# Substitutions in a minibinder against a ribosomal-protein-alanine N-acetyltransferase

A tyrosine sits in a loop of this target, a ribosomal-protein-alanine N-acetyltransferase from the TACK group of archaea, beside strands bearing both nonpolar and charged side chains. A 93-residue helical minibinder was modelled against this site. All structures and binding outcomes here were computed, and none was measured.

Target sequence: MNFRRARLEDLDEIMRIEELCFKPSERFSRETYESLLSRKGVAFIVAEIDGRIVGFVAAEARGLKGYVYTINVHPEYQGKGIGKALMKEMETRMRDVGVRIMELEVRVDNKKAVKMYESLGYSTVFFLPSYYGPGKNGYLMRKRISEG

Starting binder: HLSPAEEAEAFQKLVLLINEFLKTESRSVREAIIETAKLLPNEEVAEAAAIFVRKFGKQYPDALTKIVNAFYENGFITEAERNDLLEMIAEKQ

Predicted structure:
Amino acid sequence: MNFRRARLEDLDEIMRIEELCFKPSERFSRETYESLLSRKGVAFIVAEIDGRIVGFVAAEARGLKGYVYTINVHPEYQGKGIGKALMKEMETRMRDVGVRIMELEVRVDNKKAVKMYESLGYSTVFFLPSYYGPGKNGYLMRKRISEG
Amino acid sequence: HLSPAEEAEAFQKLVLLINEFLKTESRSVREAIIETAKLLPNEEVAEAAAIFVRKFGKQYPDALTKIVNAFYENGFITEAERNDLLEMIAEKQ
Repeated sequence: MNFRRARLEDLDEIMRIEELCFKPSERFSRETYESLLSRKGVAFIVAEIDGRIVGFVAAEARGLKGYVYTINVHPEYQGKGIGKALMKEMETRMRDVGVRIMELEVRVDNKKAVKMYESLGYSTVFFLPSYYGPGKNGYLMRKRISEG
Repeated sequence: HLSPAEEAEAFQKLVLLINEFLKTESRSVREAIIETAKLLPNEEVAEAAAIFVRKFGKQYPDALTKIVNAFYENGFITEAERNDLLEMIAEKQ
């Protein structure tokens, strides 16, 4: 498994994974992913197996804080630790550019993702009622990633 | 002086009110936002603003600009925090 910076030519594979993982109403647009690919301060990393993209993460550094926009793993490759490995790679790159605190939002009912973030050292800081729509609650989760 | 449970309740109310303000831009909802924010540490008010700007800055730039400026005008966030949040809103355009 290889990690590298995402490129514009990866968008078709990225959008395919997005479509497999999310309902149409929950997907980031192609335009949003294009913006993330070109934006300074964004770590947009893909995981490859045998030349195929199997997952990706995008996060943005703003001073001492980093924010995770999205993390996805192709359904056929889930449950193999790829998401955890992507997060670790992203955190290394964030730390290298001076980020000391990582934050993300996650749906409360996404128990698999919450459990993965907890295993990486994230803790829930705030409950976010109806953040994803009526009755669709979120957590804000946070991790200190500096030496520490 | 709020207990940790009372602070959590006030923060949750602030989140709901901001979400409502994005949809309605209601003056009375904005006033409720400010009154609720007074109950919270400034760090939590700043965090609530950052959460919404990060997720909704593209969709609701004008409403979020109003909230950010109101928080600054009421002393909940610093000038540096205000400028950073407004820059985030502008970058999403």

Binder helix 1 lay along target residues F126 to S130. Helix 3 met the loop tyrosine, Y131, and the target's K65 and R142, while helix 5 faced target R62. Each variant was built on and compared with the template, meaning the best design up to that point.

## Q12->F, A50->F and F56->I

With Q12->F, A50->F and F56->I, predicted affinity worsened sharply. In the template, binder Q12 lay against target F127 and P129, A50 grazed target Y67, and F56 rested on target Y131. The variant could not be placed reliably on the target. Added bulk or the loss of an aromatic partner for Y131 may have been responsible, and none of the substitutions was kept.

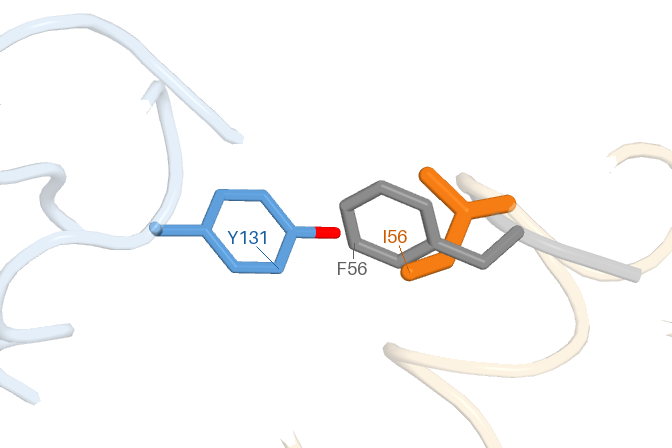
F56->I beside target Y131, overlaid on the template's pose, with the old side chain gray, the new one orange and target residues blue. Here and below, any dashes link polar atoms that lie close in one sampled model; the discussion ignores those that don't recur across predictions.

## E47->D

As for E47->D, modelled binding improved greatly. This helix 3 position kept its salt bridges to target K65 and R142 and its contact with target F126, but no longer touched target L140. The like-charged target E103 remained close. Aspartate is one methylene shorter than glutamate, so it may have held the same charge pairs with less crowding or flexibility. This variant became the template.

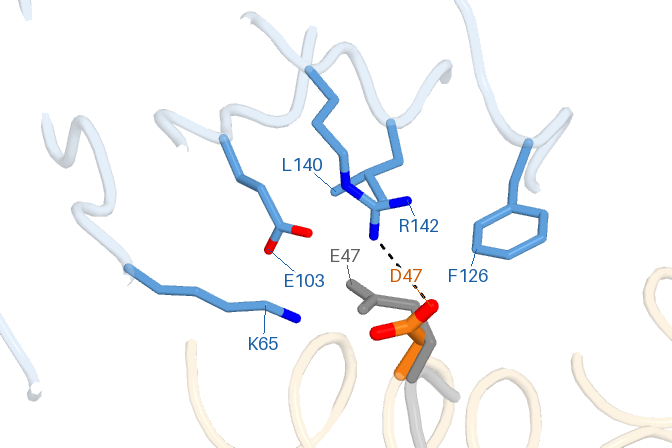
E47->D among target K65, E103, F126, L140 and R142.

## E43->K, M88->Q and K92->L

Predicted affinity following E43->K, M88->Q and K92->L turned out much lower. Binder E43 had made no lasting contact, M88 had leaned on target R62, and K92 had only brushed target Y69. With no dependable pose, this variant could not distinguish the charge reversal on helix 3 from the changes on helix 5. The template stayed.

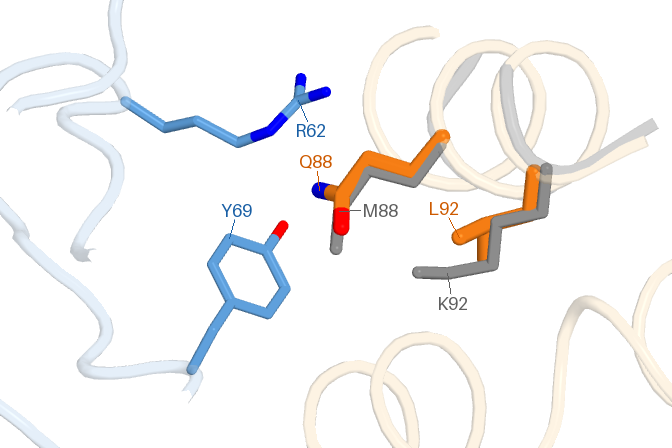
M88->Q and K92->L near target R62 and Y69, overlaid on the template's pose.

## L16->T, N19->Q and E91->D

The L16->T, N19->Q and E91->D variant fell far short of the template in predicted binding. Binder L16 had covered target P129, N19 had hydrogen-bonded to the backbone of target S130, and E91 had paired with target R62 near the like-charged target E60. Changing side-chain size could have disturbed any of these, but the variant's placement was too uncertain to tell. It was dropped.

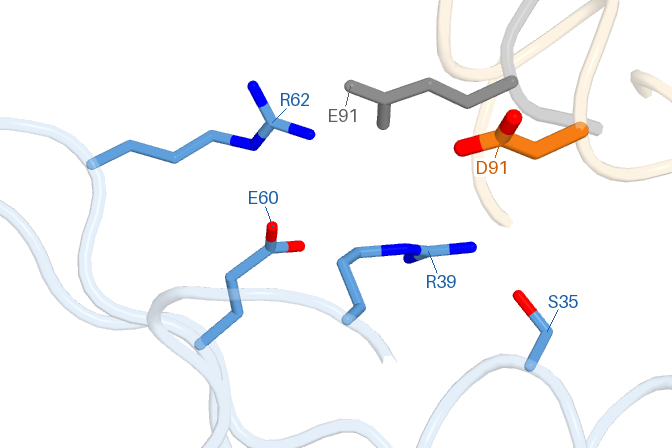
E91->D with target S35, R39, E60 and R62.

## N19->L, A50->E and K92->L

Together, N19->L, A50->E and K92->L pushed predicted binding upward. Binder L19 traded the hydrogen bond for nonpolar contact with target S130. Where A50 had lacked a steady partner, E50 lay against target K65 and formed a salt bridge with it, despite the nearby target E103. L92 merely grazed target R39.

A second carboxylate at K65 was a plausible source of the gain, though no variant isolated it. All three substitutions entered the template.

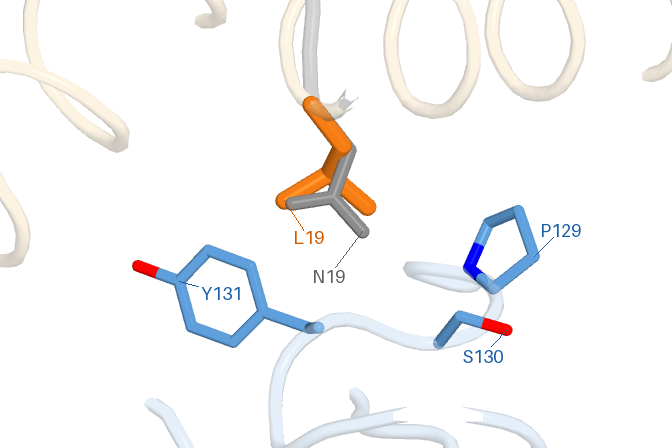
N19->L beside target P129, S130 and Y131.

## F11->I, K55->F and K58->R

The predicted effect of F11->I, K55->F and K58->R on binding was a large reduction. Binder F11 had rested on target F126, K55 had lain along target Y131 and Y132, and K58 had no regular partner. Lysine's flexible chain can follow aromatic surfaces in a way a rigid ring may not, but no trustworthy pose emerged to test that explanation. The template was retained.

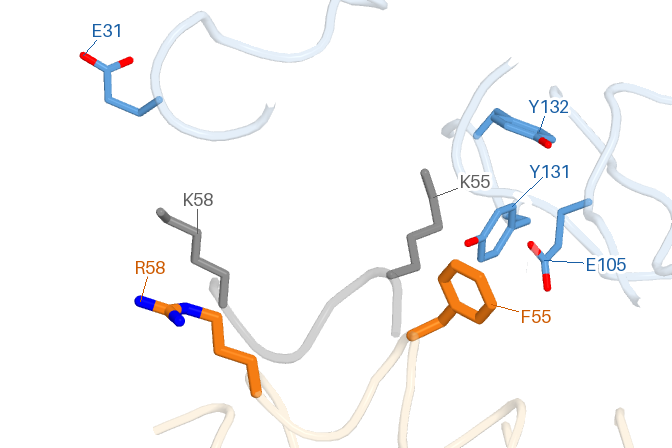
K55->F and K58->R near target E31, E105, Y131 and Y132.

## E43->K

With E43->K alone, predicted affinity worsened greatly, and the binder's position became uncertain. E43 had no persistent target contact, so no lost pairing explained this. A positive charge may have been unwelcome near target R142, or may have unsettled helix 3. The reversal could also have been enough to account for the earlier variant containing it. E43 stayed.

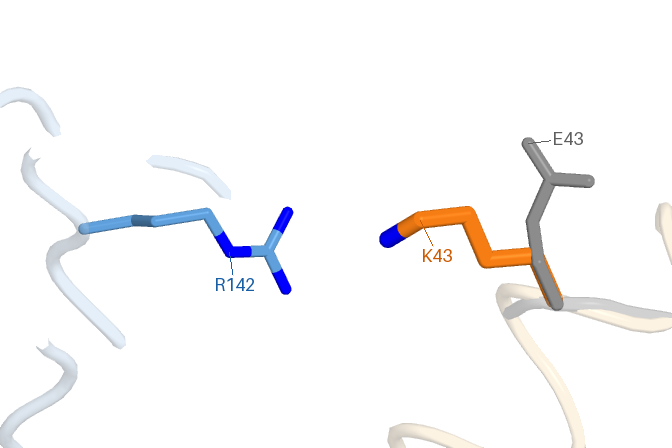
E43->K near target R142, overlaid on the template's pose.

## F11->L, E44->D and K55->M

In the case of F11->L, E44->D and K55->M, modelled binding suffered badly. Binder F11 and E44 had both touched target F126, and K55 had spanned target Y131 and Y132. These seemingly conservative substitutions removed a ring, a methylene and a charge, respectively. No credible pose showed which mattered, and all were discarded.

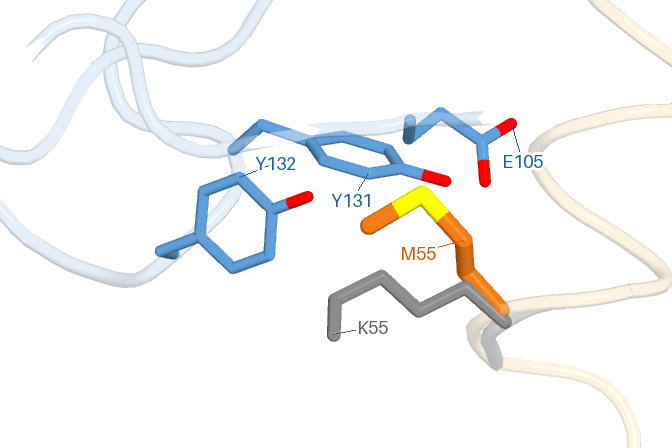
K55->M with target E105, Y131 and Y132, overlaid on the template's pose.

## E44->Q

Predicted affinity following E44->Q was essentially unchanged. Binder Q44 lay against target F126 just as E44 had. The two side chains have similar length and shape, which suggested that this contact did not need a negative charge. With no clear gain, the template kept E44.

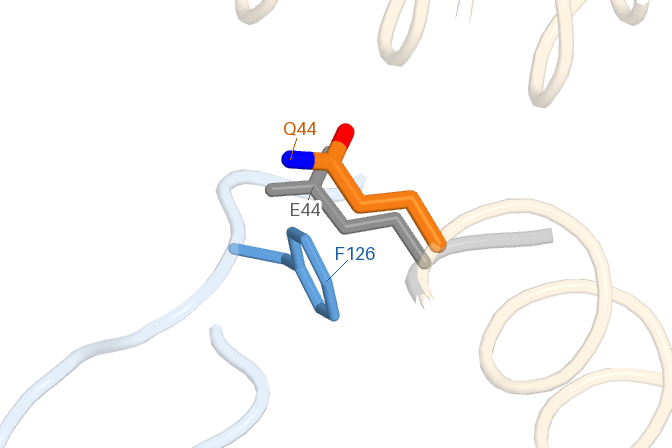
E44->Q against target F126.

## L16->F, E50->F and F56->Y

The L16->F, E50->F and F56->Y variant's computed binding substantially underperformed the template's. Binder F16 lost the contact with target P129, and F50 lost both the salt bridge and the side-chain contact with target K65. Y56 stayed against target Y131 and added a hydrogen bond to its backbone. The losses may have outweighed that bond, although tyrosine was never tested alone. Nothing was carried forward.

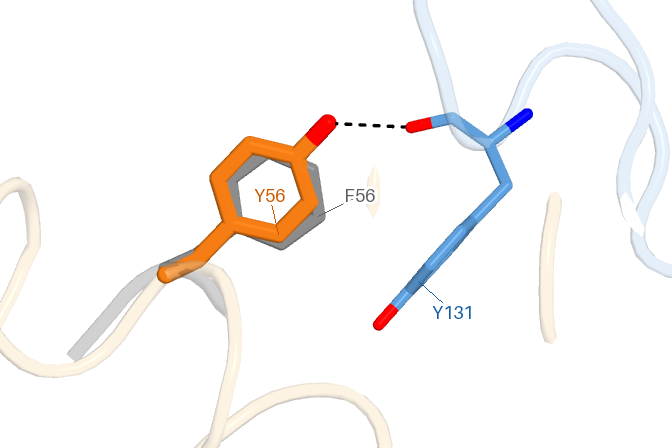
F56->Y beside target Y131.

## F11->Q, E44->N and M88->Y

In combination, F11->Q, E44->N and M88->Y drove predicted binding steeply downward. Binder Q11 and N44 still touched target F126, Y88 still touched target R62, and Q11 gained a hydrogen bond to the backbone of target F127. The contacts therefore did not explain the drop, though smaller polar side chains may have covered F126 less well. The template stood.

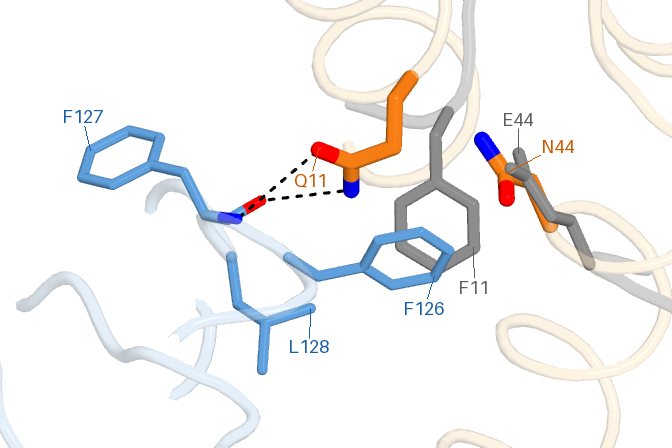
F11->Q and E44->N beside target F126, F127 and L128.

## F56->R

Judged against the template, the effect of F56->R was a large reduction in predicted binding. Binder R56 hydrogen-bonded to the backbone of target Y131 but gave up the close packing that F56 had provided. This single substitution suggested that a polar bond was a poor exchange for an aromatic ring here, perhaps also because a charge is costly to bury. F56 was kept.

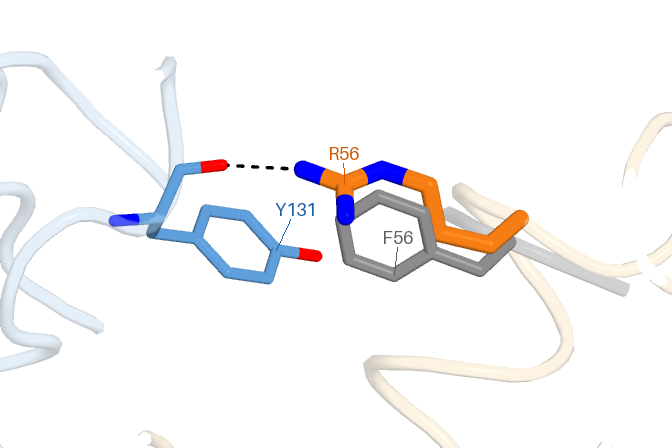
F56->R beside target Y131.

## F11->A, V15->Y and L92->E

With F11->A, V15->Y and L92->E, expected affinity worsened severely. Binder F11 had covered target F126, V15 had fitted against target L128 and P129, and L92 had only skimmed target R39. Alanine could have left a gap and tyrosine could have crowded the loop, but the variant had no reliable pose to confirm either. It was set aside.

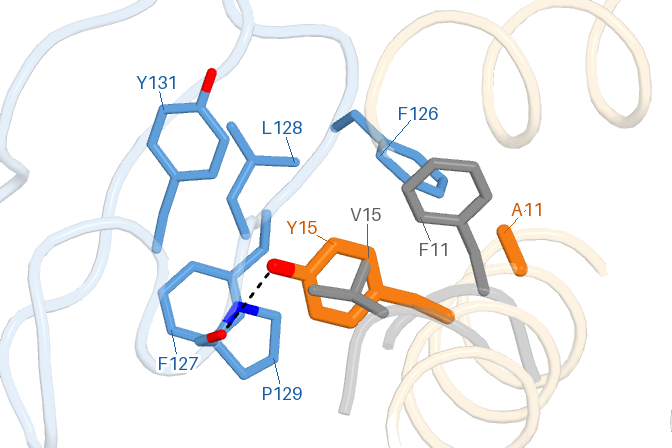
V15->Y and F11->A near target F126, F127, L128, P129 and Y131.

## S28->E, R30->L and A48->V

As for S28->E, R30->L and A48->V, modelled binding improved. Binder positions 28 and 30 on helix 2, and 48 on helix 3, made no steady target contact before or after, so direct contacts offered no explanation. The substitutions may have adjusted the binder's internal packing or overall charge. All three joined the template.

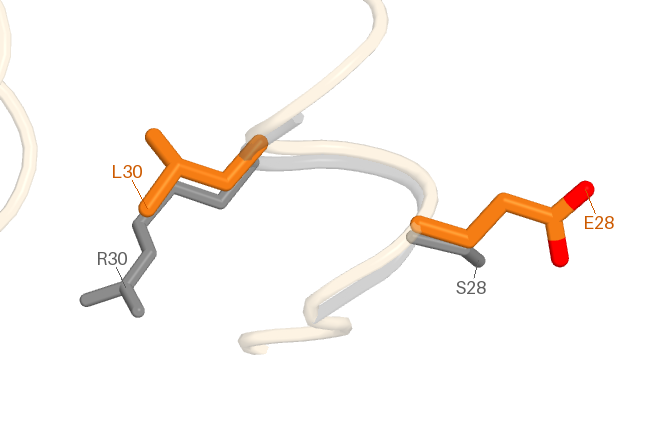
S28->E and R30->L, with no target residue close enough to draw.

## F11->K, V15->L and F56->S

Predicted affinity following F11->K, V15->L and F56->S came out far lower. In this template, binder F11 touched target F126 and L128, V15 met target L128 and P129, and F56 lay on target Y131. Replacing both rings with polar side chains probably weakened the nonpolar interface, although the pose was too uncertain to show this. The variant was not kept.

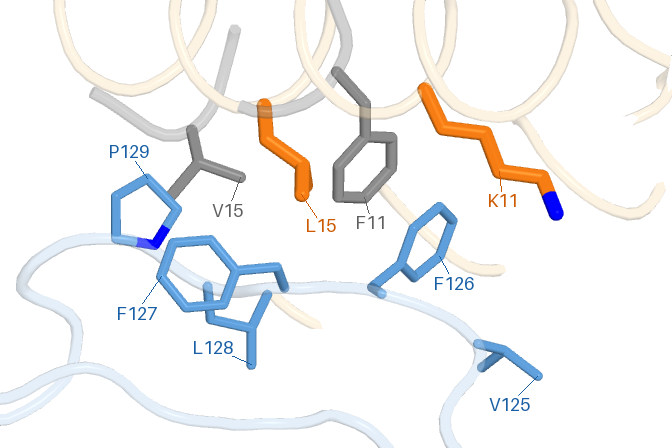
V15->L and F11->K along target V125 to P129.

## D84->E, E87->K and M88->L

The D84->E, E87->K and M88->L variant underperformed the template in predicted binding. Binder E84 preserved the salt bridge to target R62, and L88 still lay against that arginine. Position 87, which had paired with R62 in the starting design, had no steady contact in either template or variant. The contacts left the decline unexplained, though a new positive charge near R62 may have contributed. The template was unchanged.

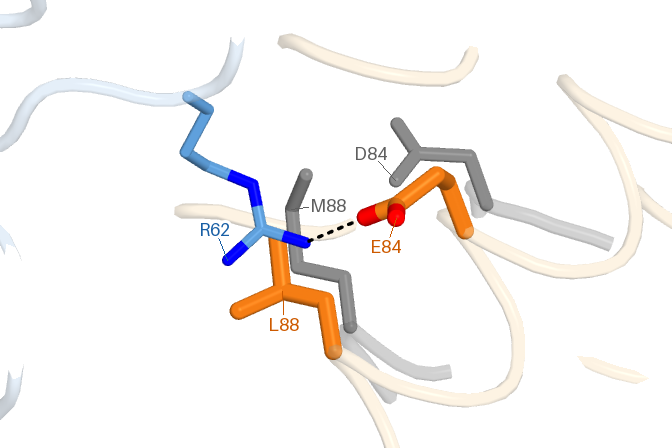
M88->L and D84->E around target R62.

## The resulting design

The best design carried N19->L, S28->E, R30->L, E47->D, A48->V, A50->E and K92->L. Its interface was modelled with confidence, and it was predicted to bind far better than the starting design.

Final binder: HLSPAEEAEAFQKLVLLILEFLKTESREVLEAIIETAKLLPNEEVADVAEIFVRKFGKQYPDALTKIVNAFYENGFITEAERNDLLEMIAELQ

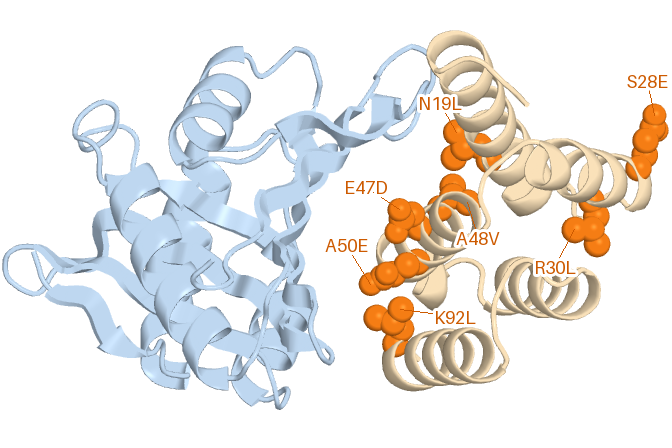
The final complex, with the target pale blue, the binder pale orange and the side chains that differ from the start as orange spheres.

## What this target wants from a binder

The predictions favored nonpolar cover for the target's stretch from F126 to Y132. Binder F11, V15, L16 and L19 supplied it from helix 1, alongside Q12. From helix 3, I51 reached target F126, L128, Y131 and L140, while F52, K55 and F56 gathered around Y131. The case for a ring was clearest at position 56. Every variant replacing F11 also fared much worse, but always with other substitutions present. Against target F126, binder position 44 accepted either glutamate or glutamine.

Around this patch, the predictions favored acidic partners for the target's basic residues: a short aspartate at binder position 47 for K65 and R142, E50 for K65, and D84 and E91 for R62, with M88 alongside. They argued against lysine at binder position 43 and against trading the ring at position 56 for a charged hydrogen-bond donor. Positions without direct target contacts also deserved attention, since changes there moved predicted binding in both directions.